# Mutational analysis of a minibinder for a Gryllotalpicola oxidoreductase

The target is an SDR family NAD(P)-dependent oxidoreductase from Gryllotalpicola, possibly one domain of the protein.

Target sequence: MRVALVTGVTSRLRPGFAQARELGKQGYHVIIGSSERGSAELLSAELRAEGLSATPMRLDLGDTAGYTEIAAEVHRRFGRLDALVIEDGRHVKALRAALSPLLDAVPVA

Starting binder sequence: SMEAQIRRFAEGGIRIGRFRRSPEELYEHLMGAFRAFAEEVAPPEKRERYLRRFEELLRERLAA

Folding the sequences together gives this model.
């Protein structure tokens, strides 16, 4: 199953939530990344109630020291990352760089 | 601790990135990835020192 990480999903009003739902409809397992564990849990549960595959993940975009741990956790839990949606982040390039070893395996257009 | 970040980036990157890459491709990929990372998070005056340290670590780990 393809895996997508969507970041900055702090409420259902964020564009990332709509994008996560769309990726779930396309057959992705969607990781809901939020700075708040509670919102990630709630929003991923909403997608699961719709029959989609989703997992919450606390991700603090302001903590760049944690980015390599996020990469390691995605690798450990899912073994792959096929799409990355960064909707709101002060360190977009840094997060993409830390995740890039997972992203370049076999890009799908 | 930037040294700890450098180690985690290199070690994690090798573990994750070696799956479908030759050693040369992995070296080039990780050097590019860490440069992009450092451009955003490292102080400009320390950036080249961090890149040099990262390269040293990669060469050591990929030679083993």

All structures and outcomes reported here are model predictions, not experimental results.

## 1. G17→A

Against the target, the G17→A form is predicted to perform far better than the starting design, and it becomes the incumbent. Both residues only graze target P101 from the binder's first helix, so contacts do not explain the gain. Alanine favors helices more than glycine does and may steady this segment.

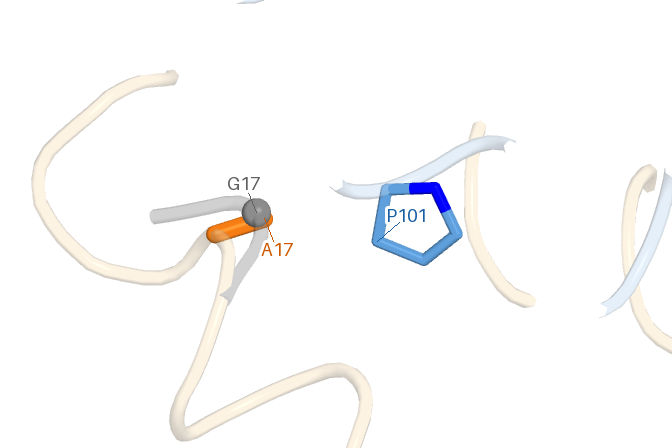
G17→A beside target P101, with the old side chain in gray, the new one in orange and target residues in blue. Here and below, any dashes link polar atoms that lie close in one sampled model; only those that persist from model to model count as bonds in the text.

## 2. A33→F

A33→F is predicted to weaken the interaction severely, and the incumbent stands. A33, in the binder's second helix, lightly contacts target A97 and S100. The mutant yields no reliable bound structure, suggesting that the much larger ring is hard to accommodate among its present neighbors.

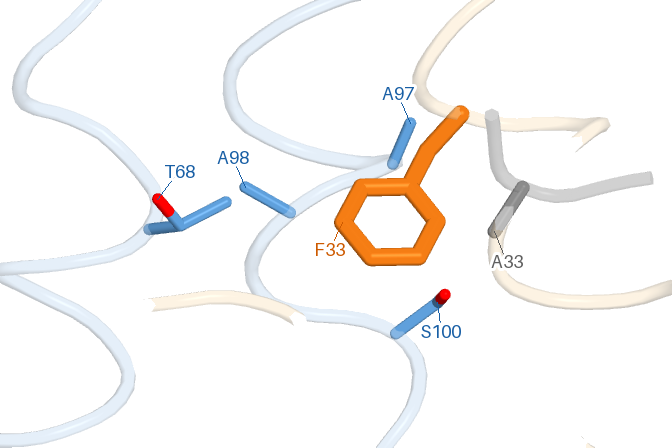
A33→F with target T68, A97, A98 and S100.

## 3. F37→Y

F37→Y renders the binder much less potent in the model and is discarded. F37, in the second helix, rests against target T64 and A94, whereas the mutant cannot be placed with confidence. Tyrosine adds only a hydroxyl, which may be crowded or lack a hydrogen-bond partner here.

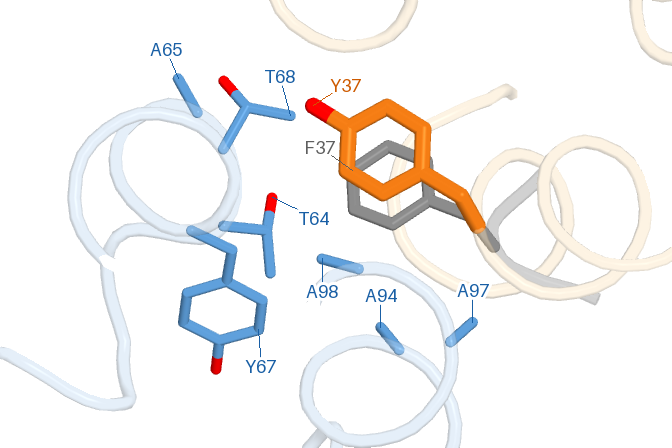
F37→Y, overlaid on the earlier pose, with target residues including T64, Y67, A94 and A98.

## 4. H29→N

The H29→N mutant looks like a large step backward in the predictions and is not kept. H29, in the second helix, lies against target S100 and P101. With asparagine, the model finds no dependable binding mode, perhaps because the smaller amide cannot cover the surface that the ring did.

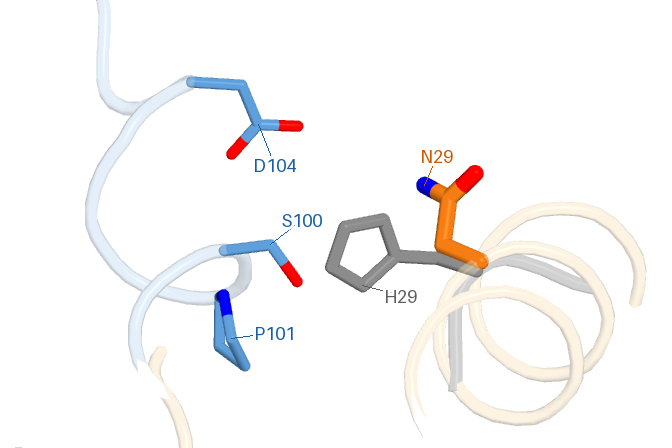
H29→N, overlaid on the earlier pose, with target S100, P101 and D104.

## 5. R21→L

Calculations indicate that R21→L strongly disfavors complex formation, leaving the incumbent in place. Binder R21, in the loop between the helices, only brushes target S100, P101 and D104, yet the mutant's placement is uncertain. Such light contacts explain little, although a positive charge near the acidic D104 may matter.

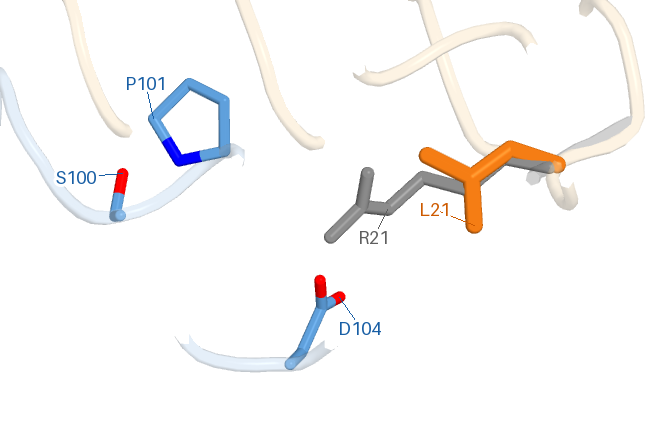
R21→L, overlaid on the earlier pose, with target S100, P101 and D104.

## 6. E40→R

The E40→R form is predicted to perform far worse than the incumbent and is dropped. E40, in the second helix, contacts target H91 and A94. The mutant docks differently, with R40 hydrogen-bonding to the backbone of target R12 and approaching the like charge of target R21. Charge reversal may disfavor the original site, which lies beside target K93.

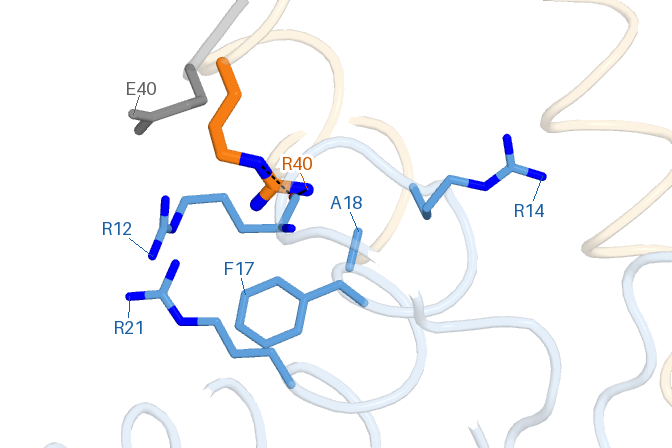
E40→R, with the old binder overlaid on the new pose, near target R12, R14, F17, A18 and R21.

## 7. Q5→M, R15→I and E39→I

Together, Q5→M, R15→I and E39→I greatly weaken the predicted interaction, and none is retained. The binder again adopts a different pose. In its first helix, position 5 moves from target A65 to P15, while position 15 trades a light contact with target H75 for light contacts with Q19, A83, L84 and V85. Position 39, in the second helix, has no consistent partner in either form. The added hydrophobic surface may encourage another docking mode, but no single mutation can be blamed.

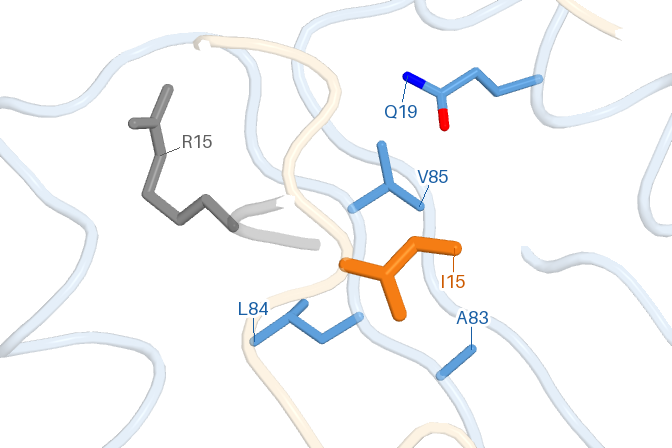
R15→I, with the old binder overlaid on the new pose, near target Q19, A83, L84 and V85.

## 8. H29→I

H29→I renders the binder far less potent in the calculations, so the incumbent is unchanged. Histidine contacts target S100 and P101, while the isoleucine form has no well-defined complex. A branched hydrocarbon may suit this partly polar patch poorly, since it offers neither a flat ring nor hydrogen bonds.

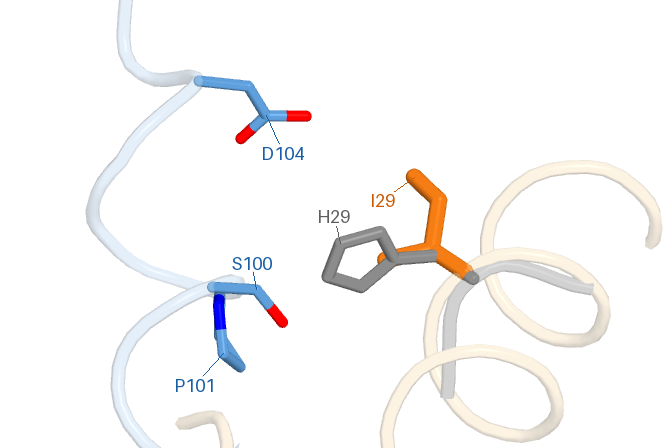
H29→I, overlaid on the earlier pose, with target S100, P101 and D104.

## 9. G12→V

The G12→V mutant looks like a predicted improvement and becomes the incumbent, retaining A17. G12, in the first helix, makes no lasting target contact, whereas valine packs against target T68 and A72. Binder R8 also gains contact with target E69, and binder F37 with target Y67, although binder F9 loses target T68. Valine probably fills a small gap between the binder and target helices.

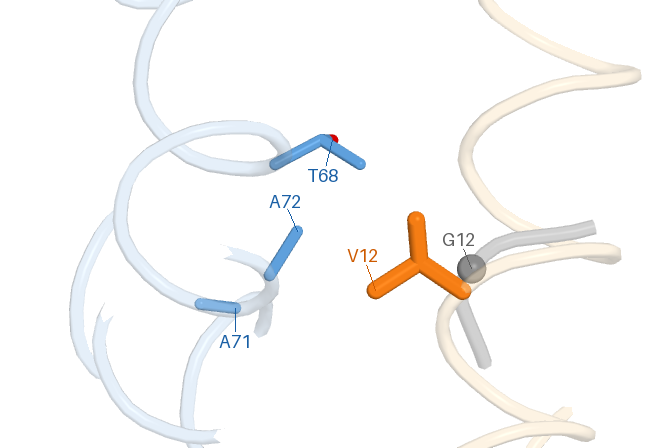
G12→V with target T68, A71 and A72.

## 10. E40→L

Calculations indicate that E40→L strongly disfavors the complex, and E40 stays. Both side chains contact target A94, so packing does not account for the loss. As with arginine in step 6, the mutation removes a negative charge near target K93, which may be the shared cost.

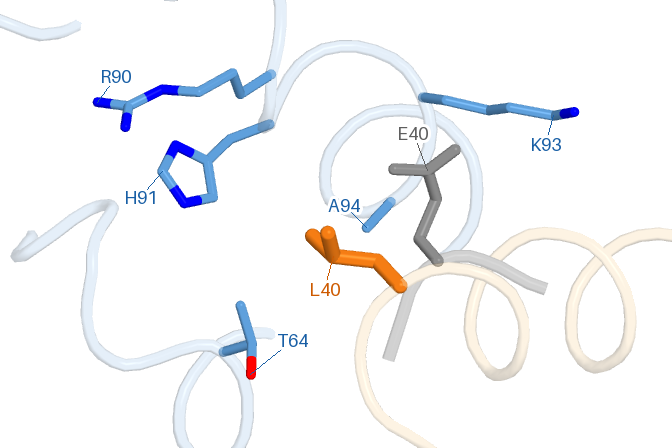
E40→L with target T64, R90, H91, K93 and A94.

## 11. V12→L

The V12→L form is expected to perform far worse than the incumbent, which keeps its valine. Leucine touches the same target residues, T68 and A72. However, binder R8 loses its contact with target E69 and binder F9 regains target T68, reversing two changes from step 9. The gap seems to suit valine's size, and the longer side chain may shift the helix.

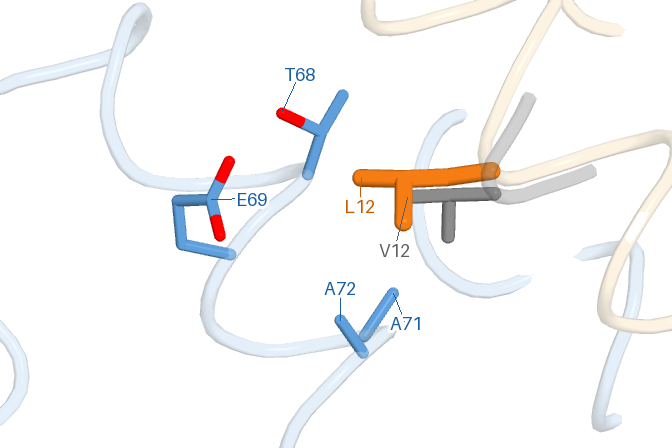
V12→L with target T68, E69, A71 and A72.

## 12. L26→I, H29→N and A33→F

The combination of L26→I, H29→N and A33→F is predicted to strengthen the interaction, and all three mutations join V12 and A17 in the new incumbent. They lie in the second helix, where position 26 has no persistent target contact before or after. H29 contacts target S100, P101 and D104 and hydrogen-bonds to the S100 backbone, while N29 instead hydrogen-bonds to D104. F33 covers S100, P101 and D104, replacing alanine's slight contact with A97 and S100. Elsewhere, binder L30 gains target P101, and target A71 passes from binder I16 to V12.

H29→N and A33→F each fared badly alone in steps 4 and 2. Plausibly, the smaller N29 makes room for F33, whose ring takes over the surface that histidine covered. However, I26 and V12 were absent from those steps, so this coupling remains an inference and no one mutation earns the credit.

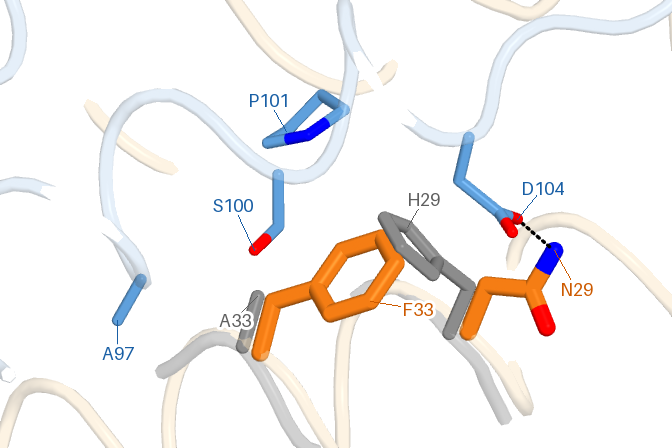
H29→N and A33→F with target A97, S100, P101 and D104.

## 13. R20→K

R20→K renders the binder neither clearly more nor less potent in the model, and the incumbent remains. R20, in the loop, hydrogen-bonds to the backbone of target G79 and lies against A105. Lysine only skims target G79, A105 and P107. Arginine's particular contacts therefore seem dispensable, at least when the positive charge is preserved.

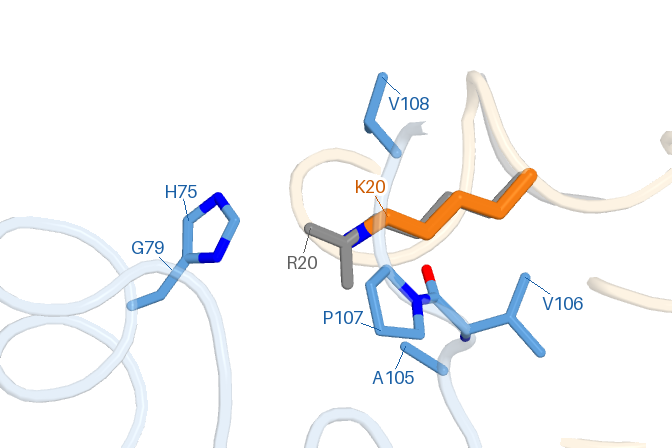
R20→K with target residues including G79, A105 and P107.

## 14. I16→T, R21→I and E40→Y

The mutant carrying I16→T, R21→I and E40→Y looks like a major setback in the predictions and is rejected. In the incumbent, I16 in the first helix packs against target H75, P101 and L102. Binder R21 now forms a salt bridge and a backbone hydrogen bond with target D104, and E40 contacts target K93 and A94. The mutant has no credible bound pose. It shrinks a hydrophobic contact residue and removes two charges, but their separate effects are unresolved.

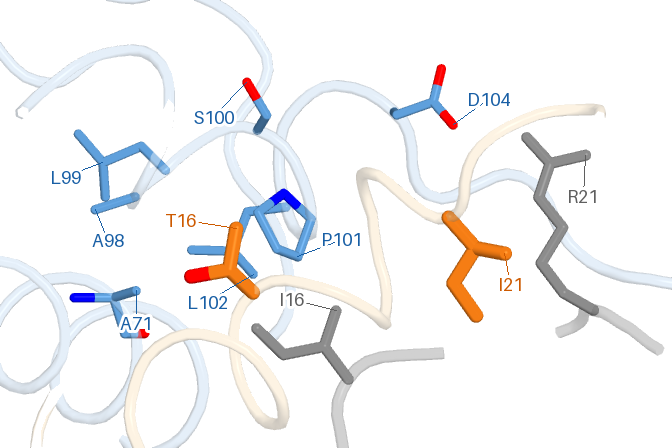
I16→T and R21→I, overlaid on the earlier pose, with target residues including A71, P101, L102 and D104.

## 15. F9→A

Calculations indicate that F9→A heavily disfavors complex formation, so F9 is retained. Its ring extends from the first helix onto target A98, and without it the model cannot confidently dock the binder. A methyl group probably leaves this hydrophobic contact unfilled and may also loosen the binder's own core.

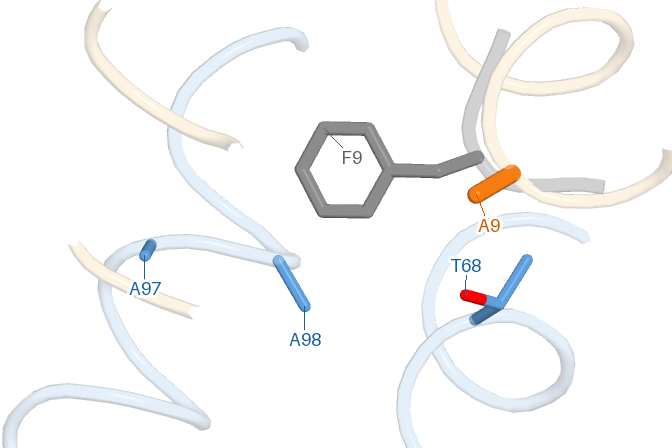
F9→A with target T68, A97 and A98.

## 16. R21→Q

The R21→Q form is predicted to perform far worse than the incumbent and is set aside. Arginine engages target D104 through both its charge and a backbone hydrogen bond, whereas the glutamine form gives no trustworthy pose. Glutamine can donate hydrogen bonds but is shorter and neutral. Together with step 5, this suggests a need for arginine's charge or reach.

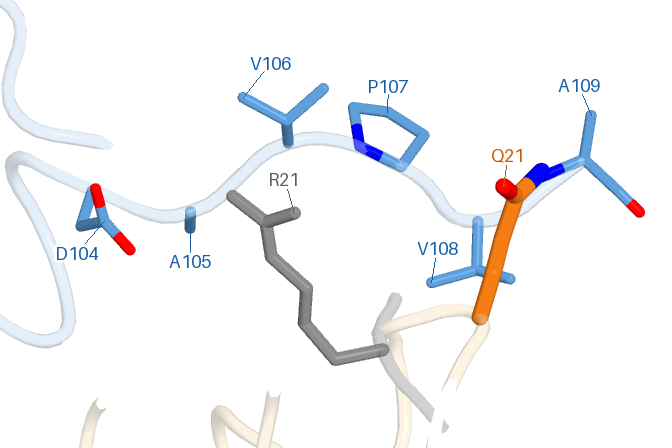
R21→Q, overlaid on the earlier pose, with target D104 through A109.

## 17. R8→M

R8→M weakens the predicted interaction, though not drastically, and is not adopted. R8, in the first helix, lies along target T68 and E69 and forms a salt bridge with E69. Methionine preserves the packing but cannot pair with the carboxylate, which probably explains the decline. Binder V12 also loses target T68, while binder F9 gains it.

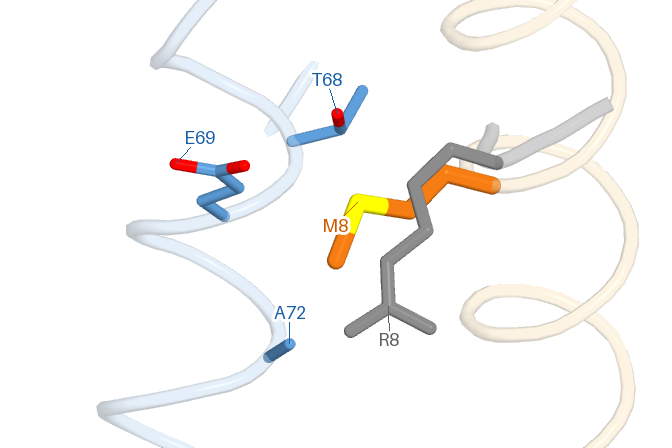
R8→M with target T68, E69 and A72.

## 18. F37→T

F37→T renders the binder much less potent in the model, and the incumbent holds. F37 now packs against target Y67, A94 and A98, while the mutant has no convincing placement. Threonine is probably too small and polar to span this patch. Since tyrosine also fared badly, the site appears to prefer a large, wholly nonpolar side chain.

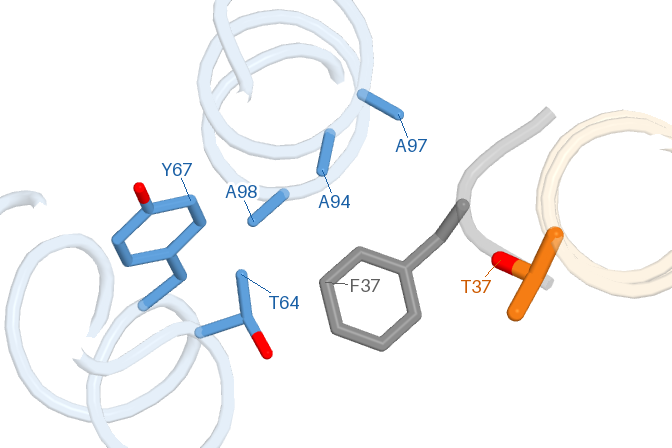
F37→T, overlaid on the earlier pose, with target T64, Y67, A94, A97 and A98.

## Overall result and target preferences

The best design is the incumbent from step 12, carrying G12→V, G17→A, L26→I, H29→N and A33→F. It is predicted to bind far better than the starting design, with a confidently modelled interface.

Final binder sequence: SMEAQIRRFAEVGIRIARFRRSPEEIYENLMGFFRAFAEEVAPPEKRERYLRRFEELLRERLAA

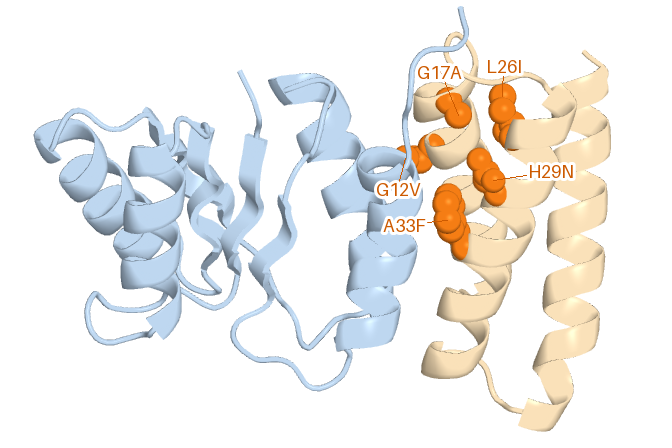
The whole final complex, with the target in pale blue, the binder in pale orange and side chains that differ from the start as orange spheres.

The predictions favor closely fitted nonpolar side chains against two target helices. Binder F9 covers target A98, and F37 spans target Y67, A94 and A98. Valine at binder position 12 fits against target T68, A71 and A72 better than glycine or leucine, and alanine is preferred to glycine at 17. Binder I16 contacts target H75, P101 and L102, though it is never tested alone. Around target S100, P101 and D104, binder N29 and F33 are favored as part of a set with I26, in a design that already has V12.

Around this center, the predictions favor arginines at binder positions 8 and 21, paired with target E69 and D104, and glutamate at 40, beside target K93 and A94. Position 20 accepts arginine or lysine. They disfavor removing the charges at 8, 21 or 40, shrinking the ring at 9 or 37, adding a hydroxyl at 37, and mutating 29 or 33 without regard to its neighbors.